Engineer: What kind of surface does the binder cover?

Analyst: It covers a largely helical face of a putative type III secretion system chaperone from Ichthyocystis. Exposed hydrophobic side chains run across it, bordered by acidic and polar groups and a loop with accessible backbone.

Engineer: The target sequence is: MDDVVVQWFEEEKRQLDELSASVELTDDAVEVLYSIALNFWENKQFQKAADTYALVFMARPHNPKYLDAMARCRYDMGDYEKAVVLYSYAGTSGGDPATFLLRAAQCYLMMGHVDRAYSMIKYVVEGAKVDPSFVPKDVLPQAIAILKLLDVEREKLLSAKNKSSSAGIKKDRKK

The starting design, a 63-residue minibinder, is: MSLKELLKKFLKLLKKVSILRAMIKFPEDRERFKEALGEFAKFVNENYKEIKKLIKENGFKVF

Folding the sequences together gives this model.
Amino acid sequence: MDDVVVQWFEEEKRQLDELSASVELTDDAVEVLYSIALNFWENKQFQKAADTYALVFMARPHNPKYLDAMARCRYDMGDYEKAVVLYSYAGTSGGDPATFLLRAAQCYLMMGHVDRAYSMIKYVVEGAKVDPSFVPKDVLPQAIAILKLLDVEREKLLSAKNKSSSAGIKKDRKK
Amino acid sequence: MSLKELLKKFLKLLKKVSILRAMIKFPEDRERFKEALGEFAKFVNENYKEIKKLIKENGFKVF
Repeated sequence: MDDVVVQWFEEEKRQLDELSASVELTDDAVEVLYSIALNFWENKQFQKAADTYALVFMARPHNPKYLDAMARCRYDMGDYEKAVVLYSYAGTSGGDPATFLLRAAQCYLMMGHVDRAYSMIKYVVEGAKVDPSFVPKDVLPQAIAILKLLDVEREKLLSAKNKSSSAGIKKDRKK
Repeated sequence: MSLKELLKKFLKLLKKVSILRAMIKFPEDRERFKEALGEFAKFVNENYKEIKKLIKENGFKVF
């Protein structure tokens, strides 16, 4: 985890301590604010969506539905590091741990942190073998499919590495 | 307040809060931020039903 991103999230939470008495929105008002943010997002106005979601977060900082929406907004903006933090917080704030662990792992894949994502997704899949209720029915197939793809890619890399340095020279384009 | 003016004010207050939130590293900017956030929250609490109704009737095309 990048120290800058952790500092960002801790500052967000510190702002809540400063503002707890000044952010009094009714549940219905917060839901309308949430729907406005979603509409900004649907219209590709990502910064306005993110700004609006930040206010939803300040009003209801522990609601996993709002944390999920905020994280998805950051994900679609390419801000995968902030999305990871928000998904992780959603999973520890009453959201479904396996769902948000999978969401965070997908962010790590987008950042190129394949080994970390693999470990996280494997944890979800193996957890379901021990306790089938650990992972929601709609999440488990996604986790299995991704894990199988990562297993294939991992085996290809290990096989190429063990056989010789003569093949599979990796070249990446900039950006 | 008309639909257009209502949503224009929403965006104005949202922009003010968002700018001040980005600048809150200074103590004086924190107090301004709290005031702007209070104004925004009051506006939303007073107008969310009308905003919801207008979005339902017209779609989110106003912006």

How do they fit together?

Analyst: The binder lays two helices and a C-terminal loop against that face. Every structure and outcome here is computed, with no experiment behind it. Each variant is compared with the parent sequence, meaning the best design up to that point, and substitutions always refer to the binder.

Engineer: Take Ile24Arg + Arg30Asn + Phe60Ser. Ile24 rests on the target's Gln15, Arg30 grazes its Glu18, and Phe60 covers its Ile36, Asn39 and Phe40.

Analyst: Predicted affinity is about level, so the parent sequence stays. Arg24 hydrogen-bonds to the target's Gln15, Asn30 has no lasting partner, and the Ser60 backbone bonds to the target's Asn43. The binder's Ile51 and Ile55 gain packing, which may offset the missing ring.

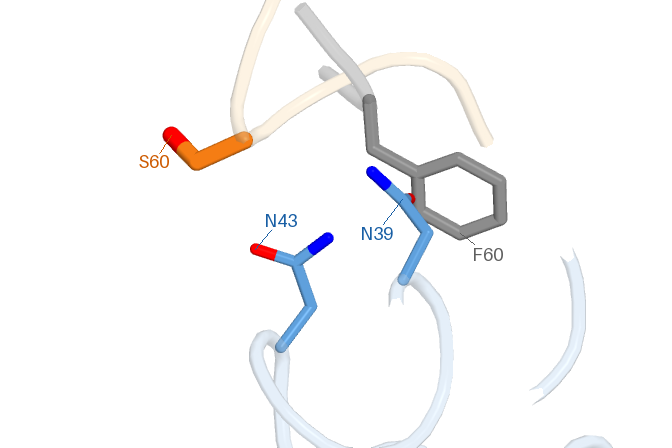
Phe60Ser near the target's Asn39 and Asn43, with the old binder laid onto the new pose; old side chains are gray, new ones orange and target residues blue. Each close-up shows one of several predicted models, with close polar atoms joined by dashes; the text follows the consensus of the predictions, so the two can differ.

Engineer: What about Phe40Leu + Asn45Tyr + Tyr48Arg? In the second helix, Phe40 meets the target's Leu33 and Leu55, Asn45 bonds to its Glu24 and Thr26 backbone, and Tyr48 lies over its Asp28, Ala29 and Val32.

Analyst: The variant is far less likely to bind, by the model, and is dropped. No reliable pose emerges. Losing backbone hydrogen bonds and aromatic packing together is a plausible cause.

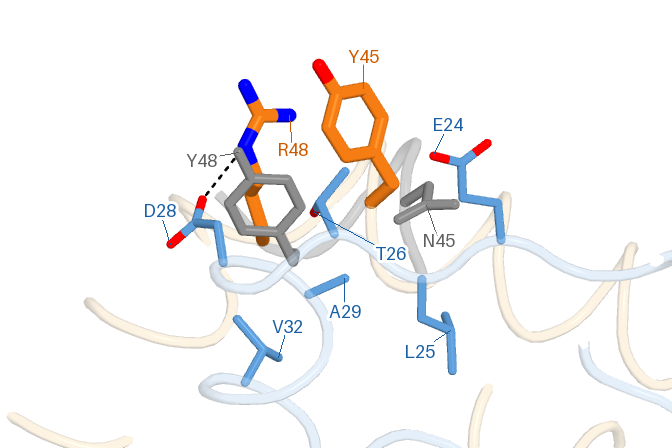
Tyr48Arg and Asn45Tyr with the target's Glu24, Leu25, Thr26, Asp28, Ala29 and Val32.

Engineer: And Ser18Asp + Tyr48Trp + Phe60Met? Ser18, in the first helix, touches the target's Asp51, while the two rings lie on its Val32 and Ile36 patches.

Analyst: Predicted affinity falls sharply, so the parent sequence is unchanged. The model cannot place this binder with confidence. Asp18 might repel the target's Asp51, and tryptophan may fit poorly where tyrosine sits.

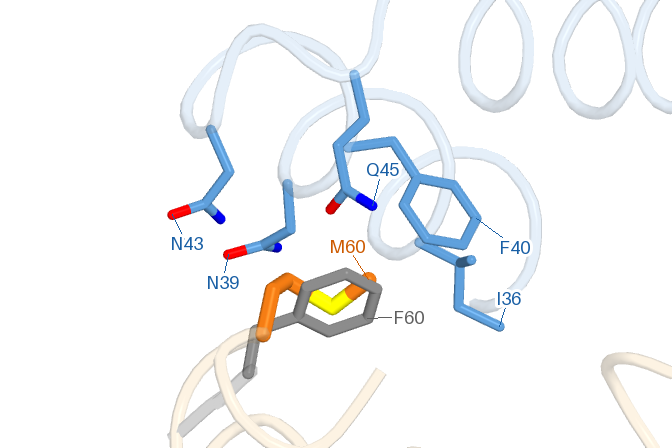
Phe60Met with the target's Ile36, Asn39, Phe40, Asn43 and Gln45.

Engineer: How does Leu11Gln + Lys34Asn + Asn45Ile fare? Leu11 leans on the target's Phe40, Lys34 on its Glu18 and Leu19, and Asn45 holds its loop backbone.

Analyst: The modelled interface deteriorates badly, and the variant is set aside. Its pose is uncertain. Isoleucine cannot make asparagine's side-chain hydrogen bonds, and glutamine is a polar partner for an aromatic ring, so either could contribute.

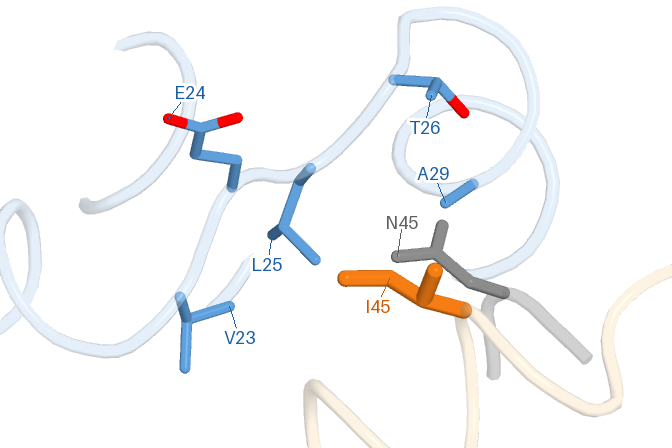
Asn45Ile with the target's Val23, Glu24, Leu25, Thr26 and Ala29.

Engineer: Consider Lys34Glu + Ala41Val + Phe60Ile. Lys34 touches the target's Glu18 and Leu19, Ala41 its Leu25, and Phe60 its Ile36, Asn39 and Phe40.

Analyst: Predicted affinity rises, and this becomes the parent sequence. Glu34 keeps the contact with the target's Leu19, Val41 meets its Leu25, and Ile60 packs against its Asn39 with a backbone hydrogen bond. The binder's Phe63 moves onto the target's Ile36 and Phe40, though Asn45 loses part of its hold. Valine may fill the space better than alanine, but its share cannot be separated.

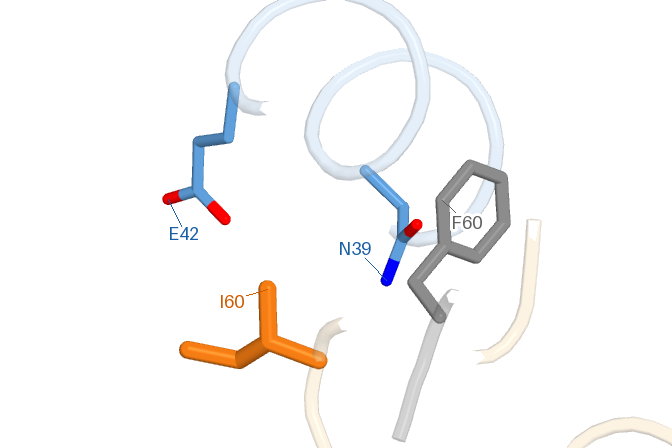
Phe60Ile near the target's Asn39 and Glu42, with the old binder laid onto the new pose.

Engineer: What happens with Leu14Trp + Phe40Met + Phe63Ser? Leu14 contacts the target's Asp51, Phe40 its Leu33 and Leu55, and Phe63 its Ile36, Asn39, Phe40 and Gln45.

Analyst: By the model, binding is much less likely, and the parent sequence stands. Trp14 bonds to the target's Asp51 backbone and reaches its Leu55, Met40 keeps only Leu55, and Ser63 comes away. The binder's Val17 and Ser18 lose their contacts, suggesting that the bulky tryptophan displaces its neighbours.

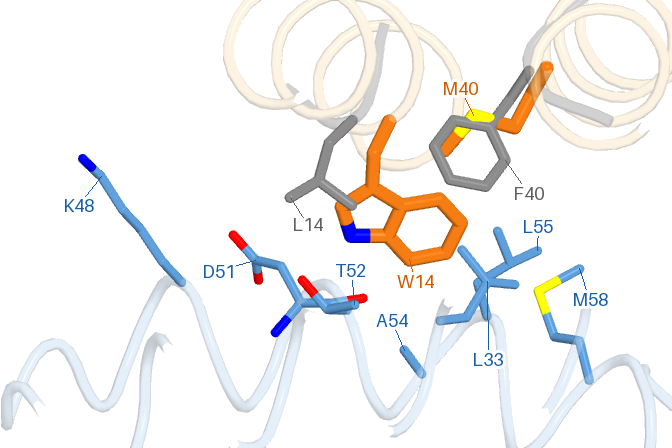
Leu14Trp and Phe40Met with the target's Leu33, Asp51, Ala54, Leu55 and Met58.

Engineer: Now Leu7Phe + Ile51Leu + Lys52Glu. Leu7 has no regular partner, Ile51 touches the target's Val32 and Ile36, and Lys52 its Val32.

Analyst: The modelled interface improves, so all three substitutions are carried forward. Phe7 reaches the target's Phe40, Leu51 sits on its Ile36, and Glu52 stays on its Val32. The binder's Asn45 regains its hold, while Phe63 leaves the hydrophobic patch. The new aromatic pairing is an attractive explanation, though it is not isolated.

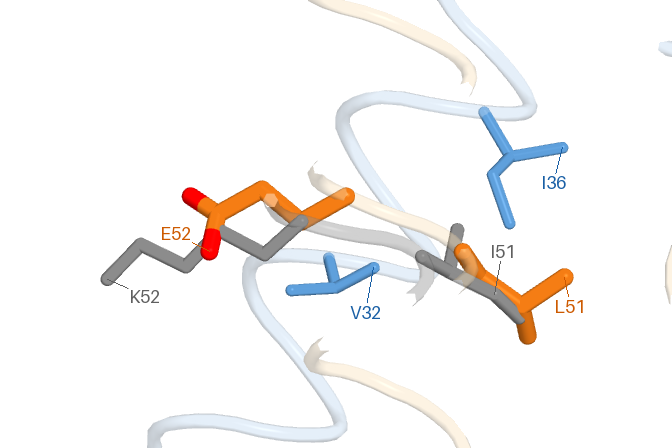
Ile51Leu and Lys52Glu with the target's Val32 and Ile36.

Engineer: What of Phe33Val + Leu54Glu + Asn58His? Phe33 spans the target's Leu19 and Met58, and the others make no consistent contact.

Analyst: Predicted affinity hardly moves, and the parent sequence is retained. Val33 keeps only the target's Leu19, while Glu54 and His58 remain unengaged. The binder's Glu34 loses hydrogen bonds it makes to the target's Ser20 in the parent sequence, but extra packing by Phe7 and Leu14 may compensate.

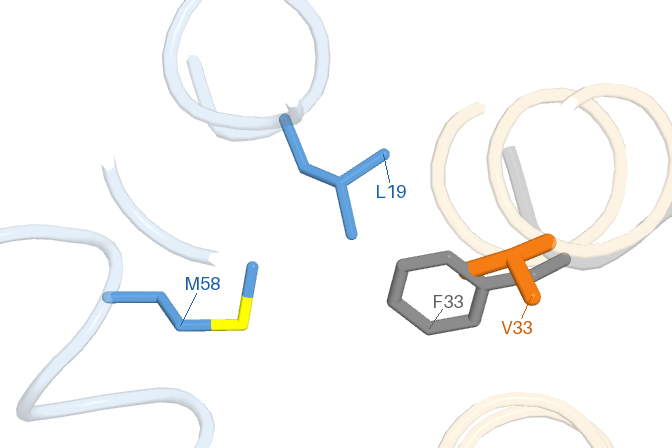
Phe33Val with the target's Leu19 and Met58.

Engineer: Take Phe7Ile + Lys9Ile + Arg21Ile. Phe7 rests on the target's Phe40, Lys9 has no steady partner, and Arg21 forms a salt bridge with the target's Glu12.

Analyst: There is a steep fall in predicted affinity, so nothing is kept. Ile21 touches the target's Met58 but cannot pair with a charge. Ile7 and Ile9 find no partner, and the binder's Leu11 also leaves the target's Phe40. The first helix seems to lose its grip at both ends.

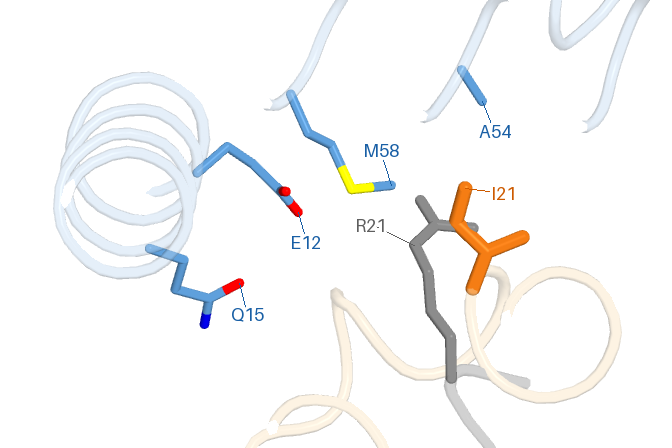
Arg21Ile with the target's Glu12, Gln15, Ala54 and Met58.

Engineer: How about Leu14Asp + Arg21Asn + Glu52Trp? The old residues meet the target's Asp51, Glu12 and Val32, respectively.

Analyst: The model makes this variant far less likely to bind, and it is discarded. Asp14 hydrogen-bonds to the target's Thr52, Asn21 has no stable contact, and Trp52 stays on the target's Val32. The new bond probably cannot repay a lost salt bridge and a carboxylate placed against the target's Asp51.

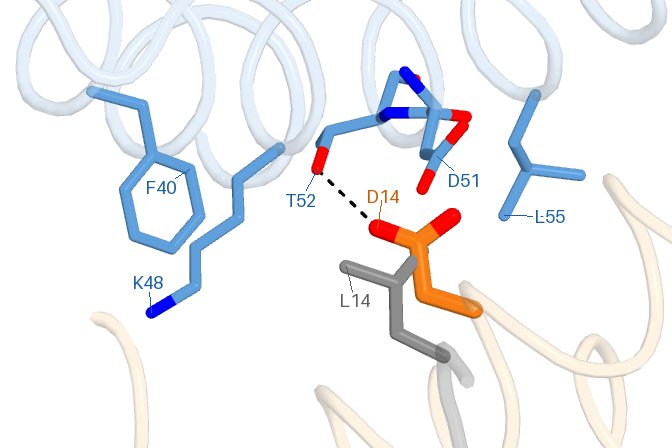
Leu14Asp with the target's Phe40, Lys48, Asp51, Thr52 and Leu55.

Engineer: And Phe10Leu + Val41Leu + Ile60Phe? Phe10 covers the target's Leu33 and Ile36, Val41 its Leu25, and Ile60 now its Ile36, Asn39 and Phe40.

Analyst: The modelled interface deteriorates greatly, leaving the parent sequence in place. Leu10 loses the target's Leu33, Leu41 extends to its Val23, and Phe60 keeps the same partners. The binder's Asn45 loses its bond to the target's Thr26. Thinner packing at position 10 or crowding at 41 could be responsible, although the contact changes look modest for such a drop.

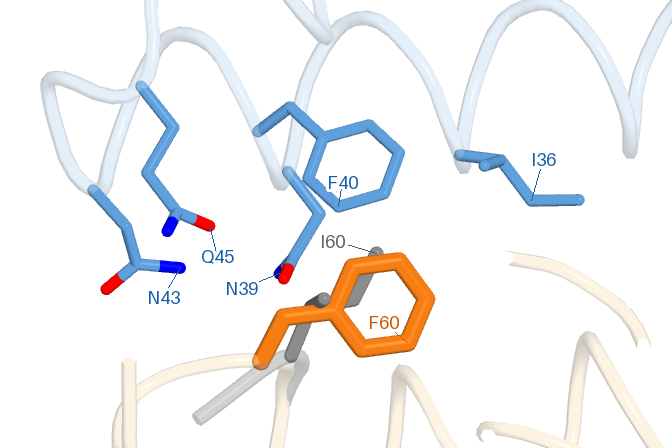
Ile60Phe with the target's Ile36, Asn39, Phe40, Asn43 and Gln45.

Engineer: Consider Val44Phe + Ile55Leu + Ile60Trp. Val44 touches the target's Leu25, Ile55 its Ser35 and Ile36, and Ile60 its Ile36, Asn39 and Phe40.

Analyst: Binding is about as likely as before, by the model, so the parent sequence stays. Phe44 spreads across the target's Leu25, Ala29, Val32, Leu33 and Ile36. The binder's Leu55 keeps Ile36, and Trp60 shifts toward the target's Ser35. There is apparently room for these rings, but the gain may be cancelled by losses such as the bonds to the target's Ser20.

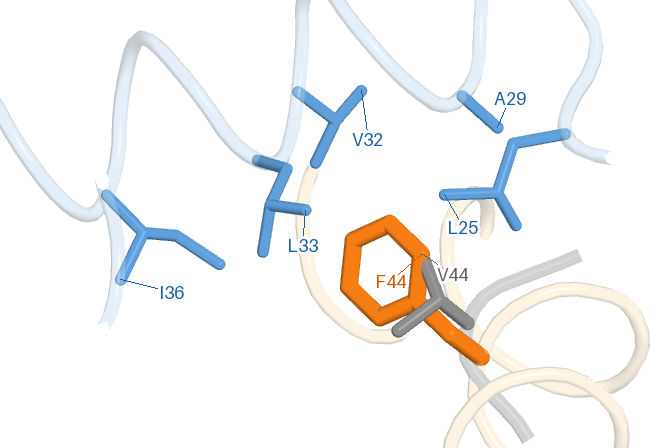
Val44Phe with the target's Leu25, Ala29, Val32, Leu33 and Ile36.

Engineer: What does Leu37Phe + Phe40Gln + Val41Ile do? Leu37 lies on the target's Leu19, Phe40 on its Leu33 and Leu55, and Val41 on its Leu25.

Analyst: Predicted affinity drops a long way, and the variant is not kept. No dependable pose is found. A polar amide among leucines, with larger neighbours on either side, may disrupt the second helix's hydrophobic face.

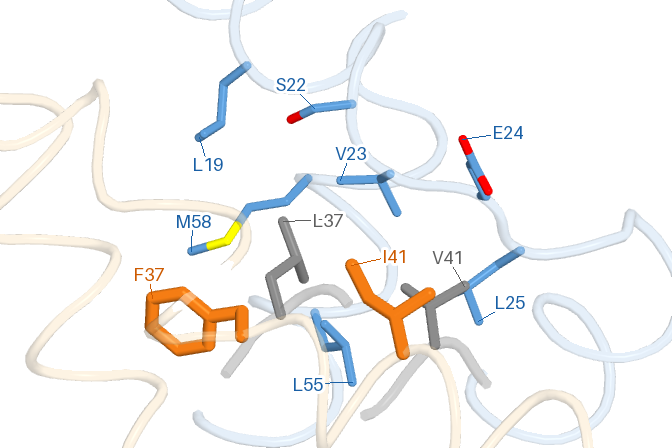
Val41Ile and Leu37Phe with the target's Leu19, Val23, Leu25, Leu55 and Met58.

Engineer: Now Ser18Phe + Arg21Ser + Glu52Gln. These positions contact the target's Asp51, Glu12 and Val32, in that order.

Analyst: The modelled interface is much poorer, so the parent sequence holds. Phe18 and Gln52 keep their partners, but Ser21 is left without one. The missing salt bridge is again a likely contributor, and a phenyl ring offers the target's Asp51 no conventional hydrogen bond.

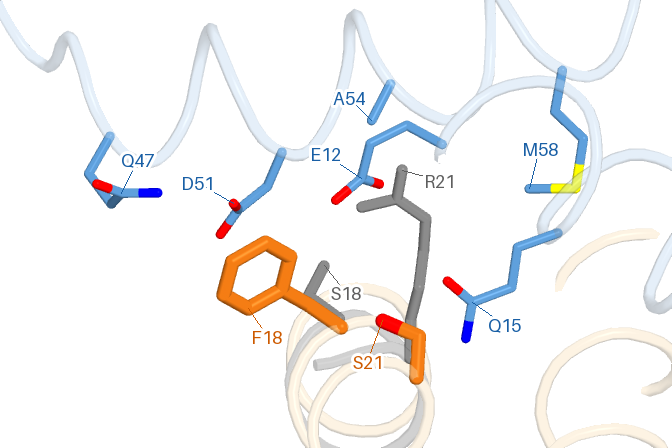
Ser18Phe and Arg21Ser with the target's Glu12, Gln15, Asp51, Ala54 and Met58.

Engineer: What about Ser18His + Phe40Ala + Leu51Ile? Ser18 touches the target's Asp51, Phe40 its Leu33 and Leu55, and Leu51 its Ile36.

Analyst: Predicted affinity is essentially unchanged, and the parent sequence remains. Ala40 loses contact and Ile51 only brushes the target's Ile36. His18, however, hydrogen-bonds to the target's Asp51 and packs against its Ala50 and Ala54, while the binder's Leu14 gains packing. These gains may compensate, and the binder's Phe40 is evidently not indispensable.

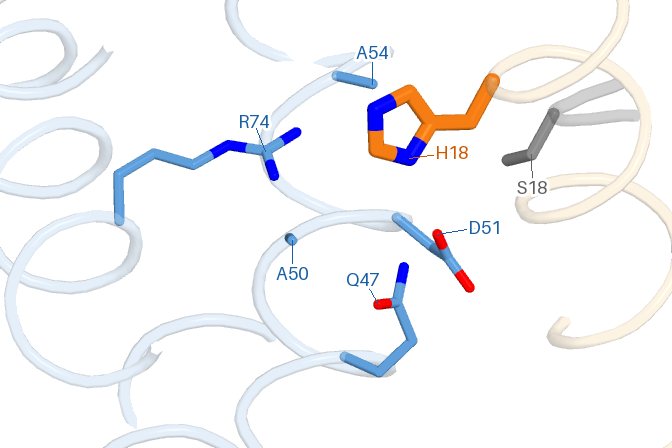
Ser18His with the target's Gln47, Ala50, Asp51, Ala54 and Arg74.

Engineer: How does Arg21Leu + Leu51Arg + Gly59Ser fare? Arg21 pairs with the target's Glu12, Leu51 sits on its Ile36, and Gly59 skims its Asn39.

Analyst: This one is much less likely to bind, by the model, and is dropped. Its placement is too uncertain to read contacts from. Removing the charge opposite the target's Glu12 while adding one against its hydrophobic Ile36 plausibly mismatches both sites.

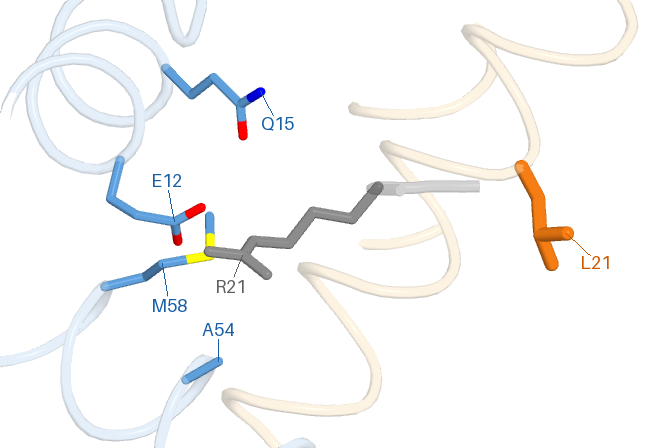
Arg21Leu with the target's Glu12, Gln15, Ala54 and Met58, the variant laid onto the earlier design's pose.

Engineer: Take Ser18Gln + Phe40Met + Glu52Leu. Ser18 meets the target's Asp51, Phe40 its Leu33 and Leu55, and Glu52 its Val32.

Analyst: Predicted affinity falls heavily, so the parent sequence is kept. Gln18 and Leu52 retain their partners, Met40 holds only the target's Leu33, and the binder's Phe7 and Leu14 lose contacts. Since alanine is tolerated at position 40 alongside His18, the trouble may be lost packing with too little to replace it.

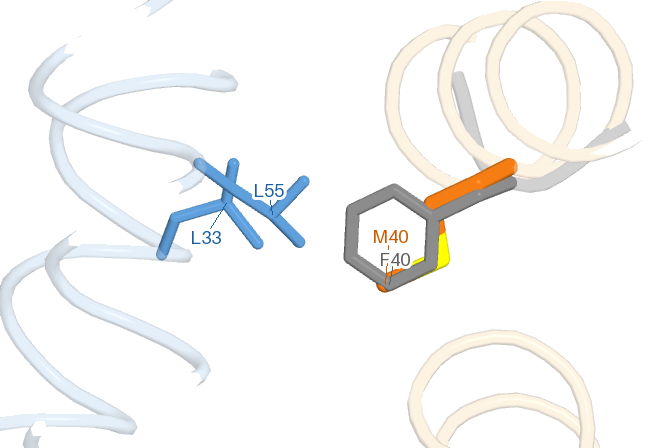
Phe40Met with the target's Leu33 and Leu55.

Engineer: And Leu11Phe + Gly59Ala + Val62Ile? Leu11 rests on the target's Phe40, Gly59 just reaches its Asn39, and Val62 has no regular partner.

Analyst: The modelled interface deteriorates severely, and the variant is set aside. Phe11 contacts the target's Lys48 instead of its Phe40, while Ala59 and Ile62 have no lasting contact. Replacing glycine might strain the binder's loop, but the contacts alone do not explain so large a loss.

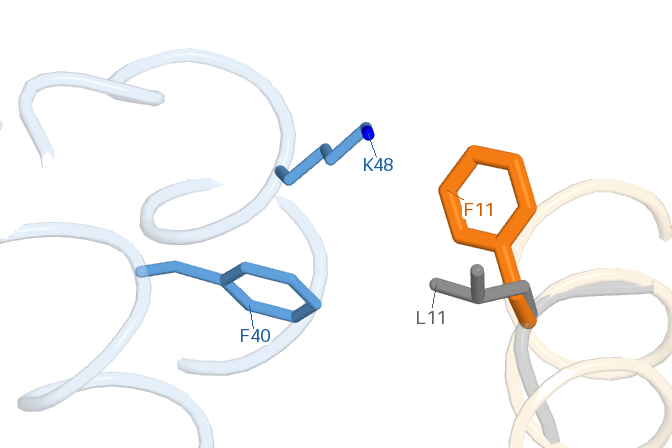
Leu11Phe with the target's Phe40 and Lys48.

Engineer: What happens with Phe7Ile + Glu34Lys + Glu52Lys? Phe7 touches the target's Phe40, Glu34 lies on its Leu19 and bonds to its Ser20, and Glu52 meets its Val32.

Analyst: Predicted affinity falls, so the parent sequence stays. Ile7 disengages, Lys34 keeps only the target's Leu19, and Lys52 remains on its Val32. The bonds to the target's Ser20 also vanish in variants that hold level, so the lost aromatic contact may matter more.

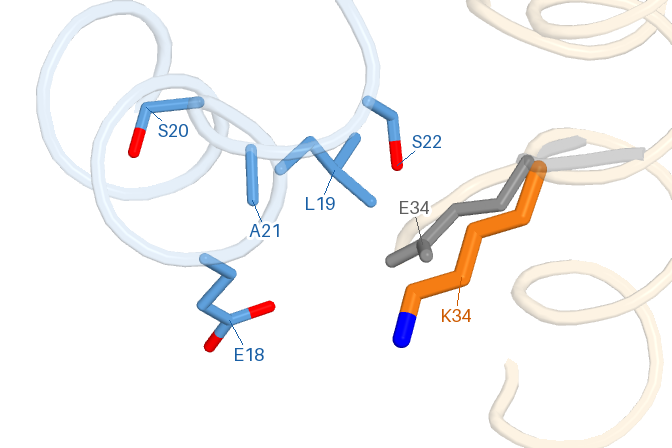
Glu34Lys with the target's Glu18, Leu19, Ser20, Ala21 and Ser22.

Engineer: Which design comes out best overall?

Analyst: The one carrying Leu7Phe + Lys34Glu + Ala41Val + Ile51Leu + Lys52Glu + Phe60Ile. It has a confidently modelled interface and is predicted to be far more likely to bind than the starting design. Its sequence is: MSLKELFKKFLKLLKKVSILRAMIKFPEDRERFEEALGEFVKFVNENYKELEKLIKENGIKVF

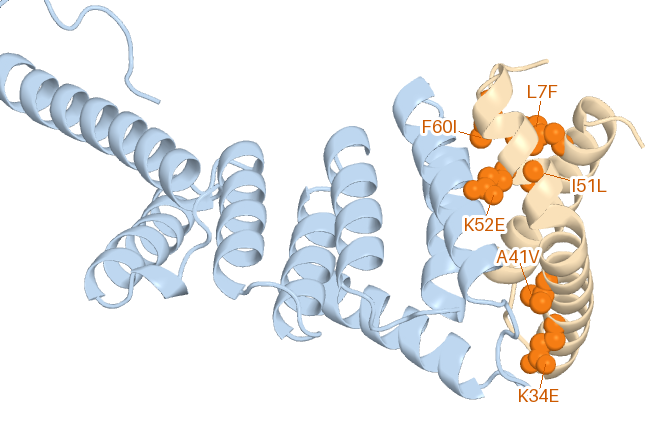
The whole final complex, with the target pale blue, the binder pale orange and side chains that differ from the start as orange spheres.

Engineer: So what does this target want from a binder?

Analyst: The predictions favor a continuous hydrophobic face with well-placed polar partners at its edges, although grouped substitutions make each positional preference an inference. On the binder's first helix, they favor Phe7 and Leu11 against the target's Phe40, Phe10 over its Leu33 and Ile36, and Leu14 beside its Asp51. On the second, they favor Leu37 and Val41 against the target's Leu19 and Leu25, and Tyr48 and Leu51 over its Val32 and Ile36. The binder's Phe40 suits the target's Leu33 and Leu55, though it can be spared when other contacts grow.

At the edges, the model favors the binder's Arg21 opposite the target's Glu12 and Asn45 against its loop backbone, since every variant replacing either fares far worse. Serine or histidine at binder position 18 suits the target's Asp51, and Glu34 can bond to its Ser20. Binder positions 44 and 60 accept a range of sizes in some combinations.

The predictions discourage acidic side chains beside the target's Asp51, polar or charged ones on its central hydrophobic patches, and extra bulk at binder positions 11, 14, 37 and 48.